# Mutations in a minibinder against protein disulfide-isomerase A3

The target is the thioredoxin domain of protein disulfide-isomerase A3 from Pongo abelii.

Target sequence: SRDGKALERFLQDYFDGNLKRYLKSEPIPESNDGPVKVVVAENFDEIVNNENKDVLIEFYAPWCGHCKNLEPKYKELGEKLSKDPNIVIAKMDATANDVPSPYEVRGFPTIYFSPANKKLNPKKYEGGRELSDFISYLQREAT

Starting binder: MSEEEMLQVLKRMIREQNREMYAQLNEARARGASEAEVKRMYEALIKRNFRSVMRVLRAWVRANQ

Predicted structure:
Amino acid sequence: SRDGKALERFLQDYFDGNLKRYLKSEPIPESNDGPVKVVVAENFDEIVNNENKDVLIEFYAPWCGHCKNLEPKYKELGEKLSKDPNIVIAKMDATANDVPSPYEVRGFPTIYFSPANKKLNPKKYEGGRELSDFISYLQREAT
Amino acid sequence: MSEEEMLQVLKRMIREQNREMYAQLNEARARGASEAEVKRMYEALIKRNFRSVMRVLRAWVRANQ
Repeated sequence: SRDGKALERFLQDYFDGNLKRYLKSEPIPESNDGPVKVVVAENFDEIVNNENKDVLIEFYAPWCGHCKNLEPKYKELGEKLSKDPNIVIAKMDATANDVPSPYEVRGFPTIYFSPANKKLNPKKYEGGRELSDFISYLQREAT
Repeated sequence: MSEEEMLQVLKRMIREQNREMYAQLNEARARGASEAEVKRMYEALIKRNFRSVMRVLRAWVRANQ
């Protein structure tokens, strides 16, 4: 409303929530225009829980050899899908950012698919790690 | 400006505030600050940031009266 009560409630709830729970996060990047979107804990809701987008997200660690081997293939995937406005290819350093539920990261890399309109039910990706494996998966699962 | 437009302004302010805050917290951690000190900094910055956005909201409300 124009008396500001709804906006004040939004601000109060947001800041009270943050005071109750410290969130470990890297800074939000100043630019995020690359083919693979950089997710940090602070922008996770905006990018991954966007109801209008299917999101494939890799949780990685900077020291992980398997993650380093995946990097060029995952970047190529992002490049191939960069013109699809309904799919987001994303990555997050899970050693530097708190990972929200229902996502569980027990090893690296861990990859999840967060379908549009079903953000409470992400699916752990158990497929192969070649470009064609990711493309086939997304063709079957994207909404 | 409409309520929806003001919401977007506030969200943009919050994004900018959070970027600055986390840069400061991570810099302090890199310099060896304890987790207790980082949490105290976080709480202080959250309170300061809240006061800042509330000032903007109240100015907008006054302009619409």

All structures and effects on binding are computed, and none has been tested experimentally.

Round 1. In F50->L + W60->M, binder F50 initially rests against target L11, Q12 and F15, and binder W60 against target R2 and L7. Per the model, the pair probably leaves recognition intact, and the starting design is kept. Leucine reaches the same partners, suggesting that position 50 needs no ring, while M60 makes no lasting contact.

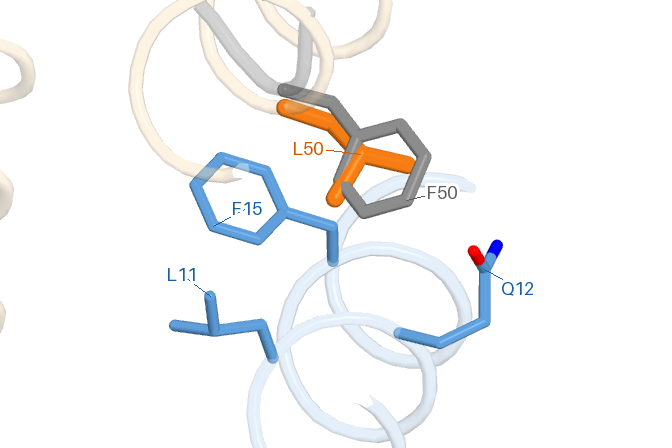
F50->L beside target L11, Q12 and F15, with the old side chain gray, the new one orange and target residues blue. Throughout, dashed lines are the polar contacts of just the one model drawn; some don't hold up in repeat predictions, and the text doesn't count them.

Round 2. I14->V + N26->D + V38->A + I46->V alters binder I14, against target Y14 and F15; N26, hydrogen-bonded to the target S25 backbone; V38, grazing target Y22; and I46, against target L19. This binder is predicted to underperform the starting design. It cannot be placed reliably, possibly because the shorter valines cover less hydrophobic surface.

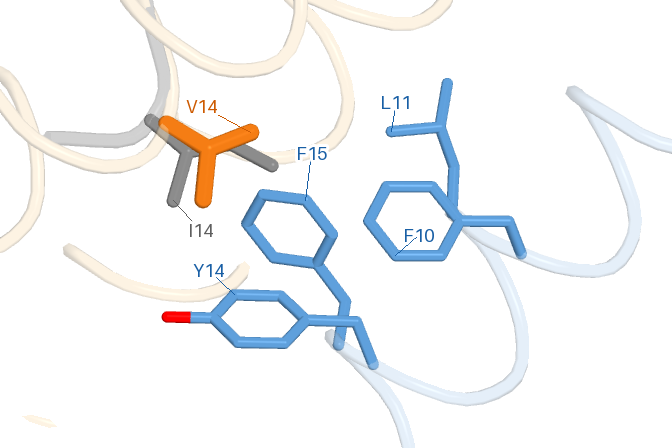
I14->V, overlaid on the earlier pose, with target Y14 and F15.

Round 3. Before Y42->R + V61->R, binder Y42 hydrogen-bonds to the target N18 backbone and lies against target N18 and Y22, while V61 touches target D3. Modeling suggests that the binder loses affinity. R42 keeps the hydrogen bond but stops packing against target N18, and R61 bonds to the target's D3 backbone and E8 carboxylate. Losing the ring, along with contacts to target R2 and I28, may outweigh these gains.

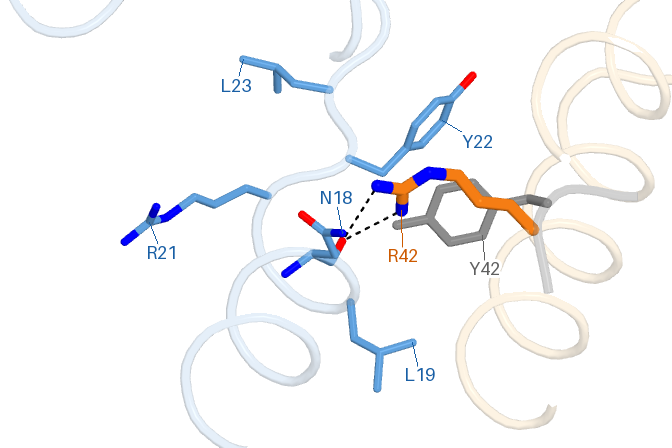
Y42->R with target N18 and Y22.

Round 4. M1->E + Y22->T replaces binder M1, whose backbone bonds to target R2, and binder Y22, which bonds to the target L23 backbone and sits against target S25, P27 and E42. The computed outcome is negative for binding. No dependable pose emerges, and threonine is probably too short to span this loop site.

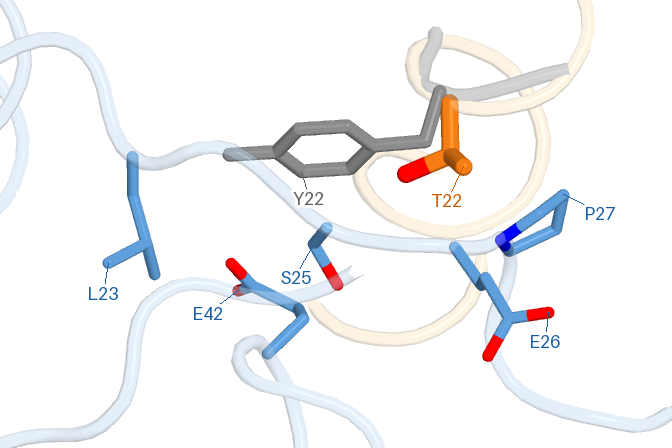
Y22->T, overlaid on the earlier pose, with target L23, S25, P27 and E42.

Round 5. E35->F + L57->H changes binder E35, which brushes target Y22, and L57, which nestles among target L7, E8 and L11. With these mutations, the target is expected to find the binder a looser partner. Its placement becomes uncertain, perhaps because polar histidine suits the two target leucines poorly.

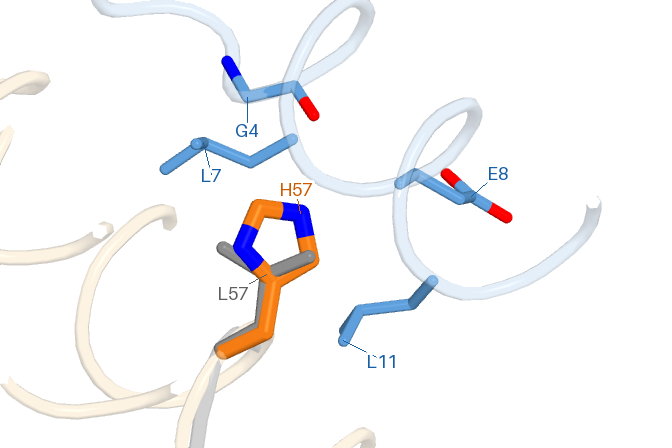
L57->H, overlaid on the earlier pose, with target L7, E8 and L11.

Round 6. K39->E + Y42->P replaces binder K39, which has no stable contact, and Y42, the partner of target N18 and Y22. Predicted binding weakens. The complex is poorly defined, plausibly because proline both removes the ring and disrupts the binder's second helix.

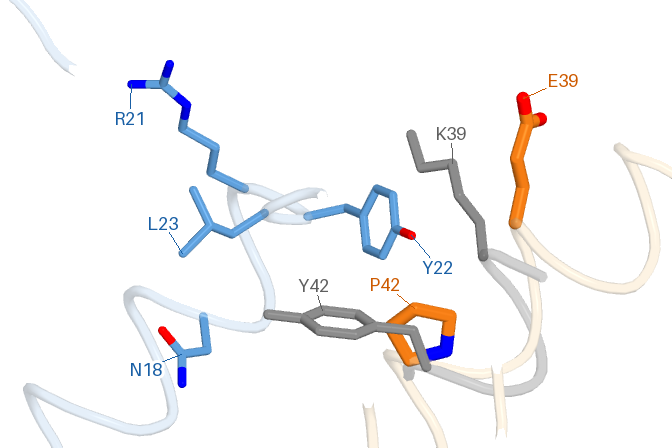
K39->E + Y42->P, overlaid on the earlier pose, with target N18 and Y22.

Round 7. In E27->A + I46->M + K47->R + V53->M, binder E27 starts without a steady partner, I46 and K47 touch target L19, and V53 touches target L11 and F15. Per the model, the set probably enhances recognition, and it is carried forward. M46 now spans target F15, N18 and L19, while the other three gain no partners. Methionine's flexible reach may explain the gain, although no mutation is tested alone.

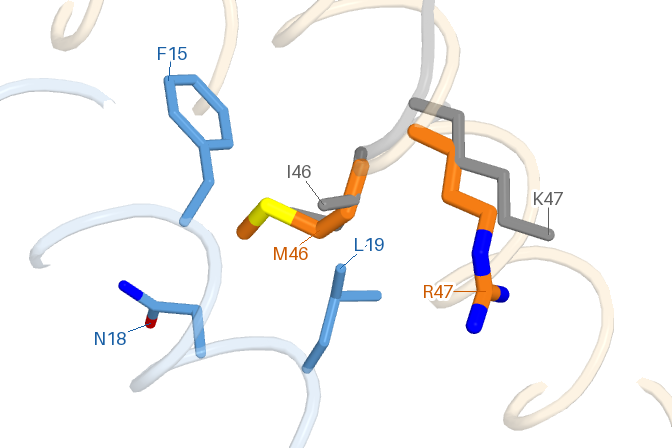
I46->M + K47->R with target F15, N18 and L19.

Round 8. M6->Q + M46->A exchanges two binder methionines, the first against target L7 and the second across target F15, N18 and L19. The variant is predicted to fall far short of the best design so far. It finds no reliable pose, probably because polar glutamine and tiny alanine give up hydrophobic packing on both helices.

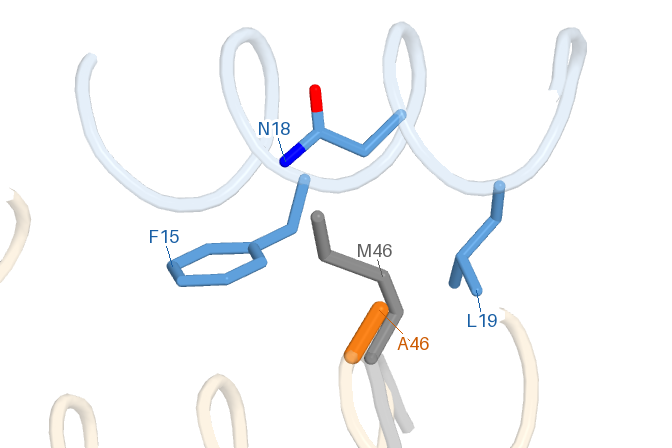
M46->A with target F15, N18 and L19.

Round 9. L7->N + L10->Y + Q17->R + E43->N affects binder L7, against target L7 and F10; binder L10, against target L7 and L11; Q17, grazing target F15; and E43, against target L19. Modeled affinity drops. Y10 and N43 keep their partners and R17 has none, but N7 only skims target L7. A short polar side chain probably leaves this hydrophobic patch poorly covered.

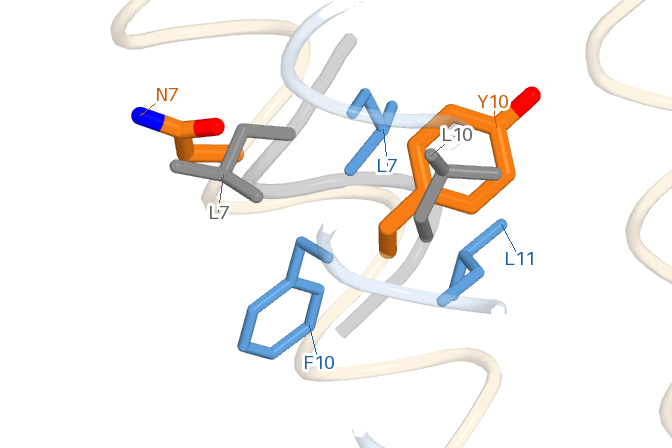
L7->N + L10->Y with target L7, F10 and L11.

Round 10. K11->L + N64->W replaces binder K11, which lies along target F10, and N64, which by now lacks a steady contact. The computed effect on binding is negative. Binder L11 still meets target F10 and W64 reaches target R2, but contacts lost elsewhere, to target F15 and I28, may cost more.

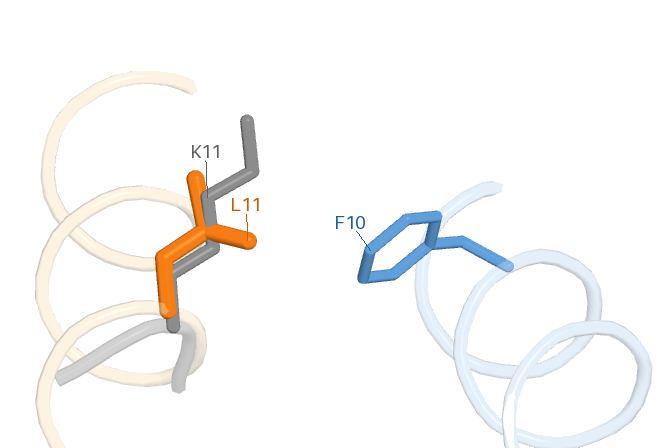
K11->L with target F10.

Round 11. M1->K + R47->W changes binder M1, now just brushing target R2, and R47, against target L19. The target is expected to hold this binder more loosely. W47 adds target F15, but binder I14 loses that residue and binder R19 releases target I28 and E30. The bulky ring may shift how the first helix sits.

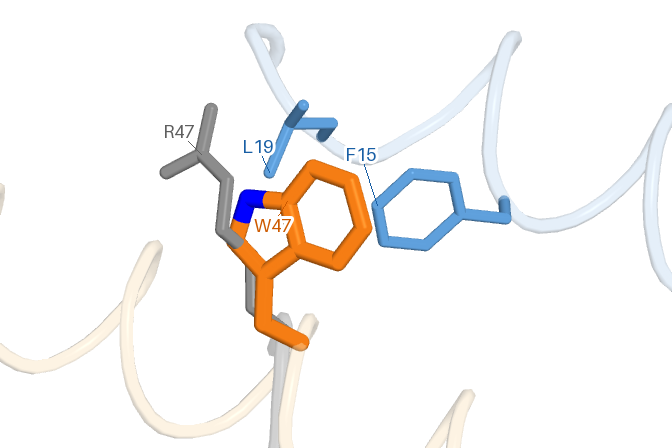
R47->W with target F15 and L19.

Round 12. Before R19->H + L45->S, binder R19 bonds to the target I28 backbone and touches target E30, while L45 has no regular partner. Predicted binding improves, and both mutations are kept. H19 preserves the bond and lies against target P27, and binder Y42 gains a hydrogen bond to target N18. Ring packing against proline may help, though a contribution from S45 cannot be excluded.

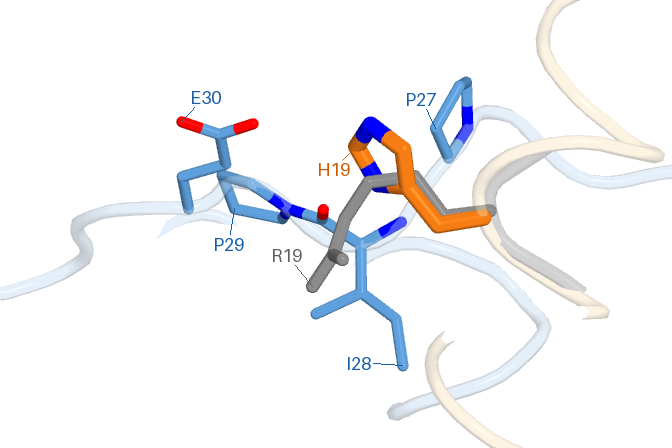
R19->H with target P27, I28 and E30.

Round 13. E35->A + E43->Q + M46->T + F50->V alters binder E35, grazing target Y22; E43, against target L19; and M46 and F50, which flank target F15. Per the model, recognition is probably severely impaired. No trustworthy pose results. Short, beta-branched threonine and valine likely underfill the site and favor the helix less.

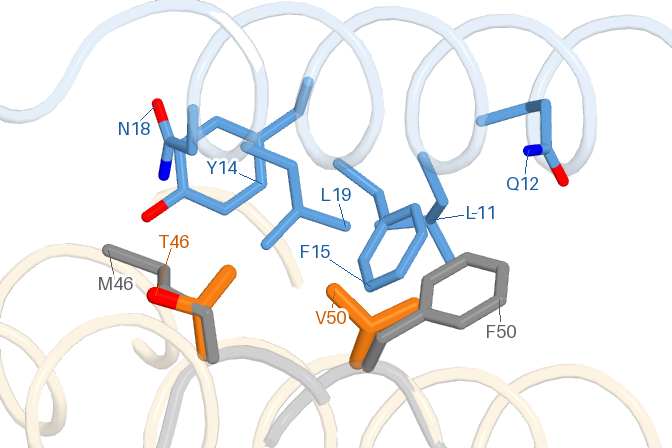
M46->T + F50->V with target L11, F15 and L19.

Round 14. A23->R + W60->M replaces binder A23, which grazes target P27, and W60, against target R2 and L7. This binder is predicted to outbind the best design so far and takes its place. R23 still only grazes target P27 and M60 has no persistent partner, so the contacts do not explain the gain.

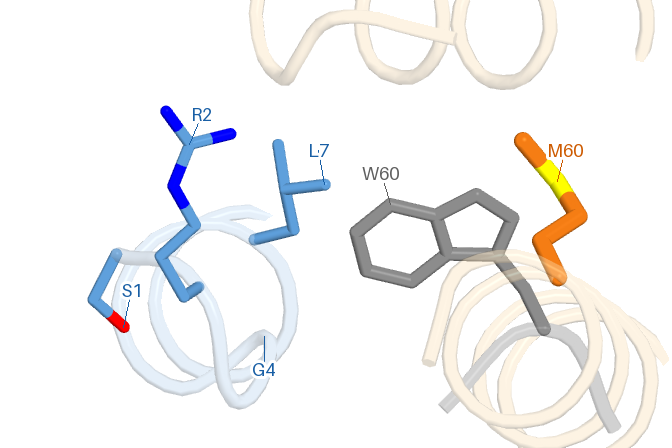
W60->M with target R2 and L7.

Round 15. In R29->D + Y42->M + E43->V + F50->W, binder R29 initially bonds to target Y22, close to the like charge of target K24. Binder Y42 engages target N18 and Y22, E43 meets target L19, and F50 covers target L11, Q12 and F15. Modeling suggests a large loss of affinity. The pose is unresolved; lost hydrogen bonds and crowding by tryptophan are possible causes.

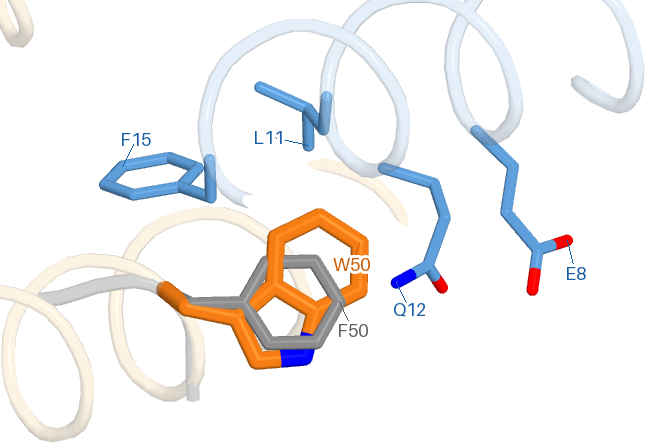
F50->W, overlaid on the earlier pose, with target L11, Q12 and F15.

Round 16. K11->R + Y22->W changes binder K11, against target F10, and binder Y22, bonded to the target L23 backbone beside target S25, P27 and E42. The computed outcome is strongly negative for binding. R11 keeps its partner, while W22 spreads over target Y22 through S25 and P27, losing the hydrogen bond and target E42. Broader contact apparently does not replace tyrosine's hydroxyl and fit, though R11 may share responsibility.

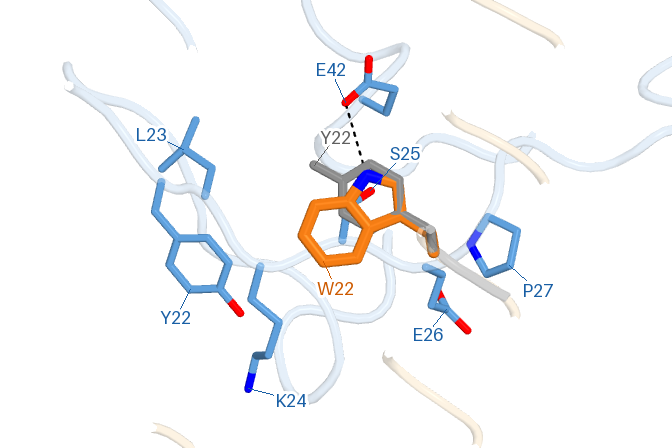
Y22->W with target L23, S25, P27 and E42.

The best design overall comes from round 14 and is predicted to bind far better than the start. It carries R19->H + A23->R + E27->A + L45->S + I46->M + K47->R + V53->M + W60->M.

Final binder: MSEEEMLQVLKRMIREQNHEMYRQLNAARARGASEAEVKRMYEASMRRNFRSMMRVLRAMVRANQ

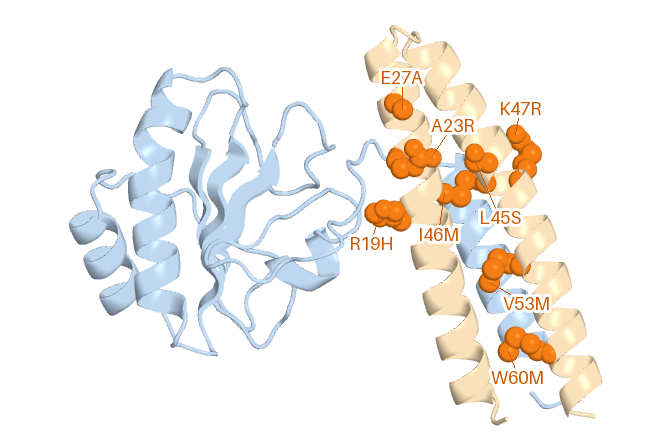
The final complex, with the target pale blue, the binder pale orange and side chains that differ from the start as orange spheres.

The predictions favor hydrophobic cover over the helical face formed by target L7, F10, L11, F15 and L19. Binder M6, L7, L10 and I14 supply it from one helix, and M46, F50, M53, M54 and L57 from the other. Position 46 appears to suit a long, flexible side chain, and position 50 accepts phenylalanine or leucine. Tryptophan is dispensable at position 60.

Beside this core, the predictions favor rings that both pack and hydrogen-bond to the target backbone: binder H19 to target I28, binder Y22 to target L23, and binder Y42 to target N18. Binder N18, N26 and R29 add further hydrogen bonds.

Because mutations always come in groups, preferences at single positions remain inferences. The modeled outcomes argue against replacing binder Y22 or Y42, placing polar residues at binder positions 6, 7 or 57, shortening position 46, or introducing tryptophan at 47 or 50.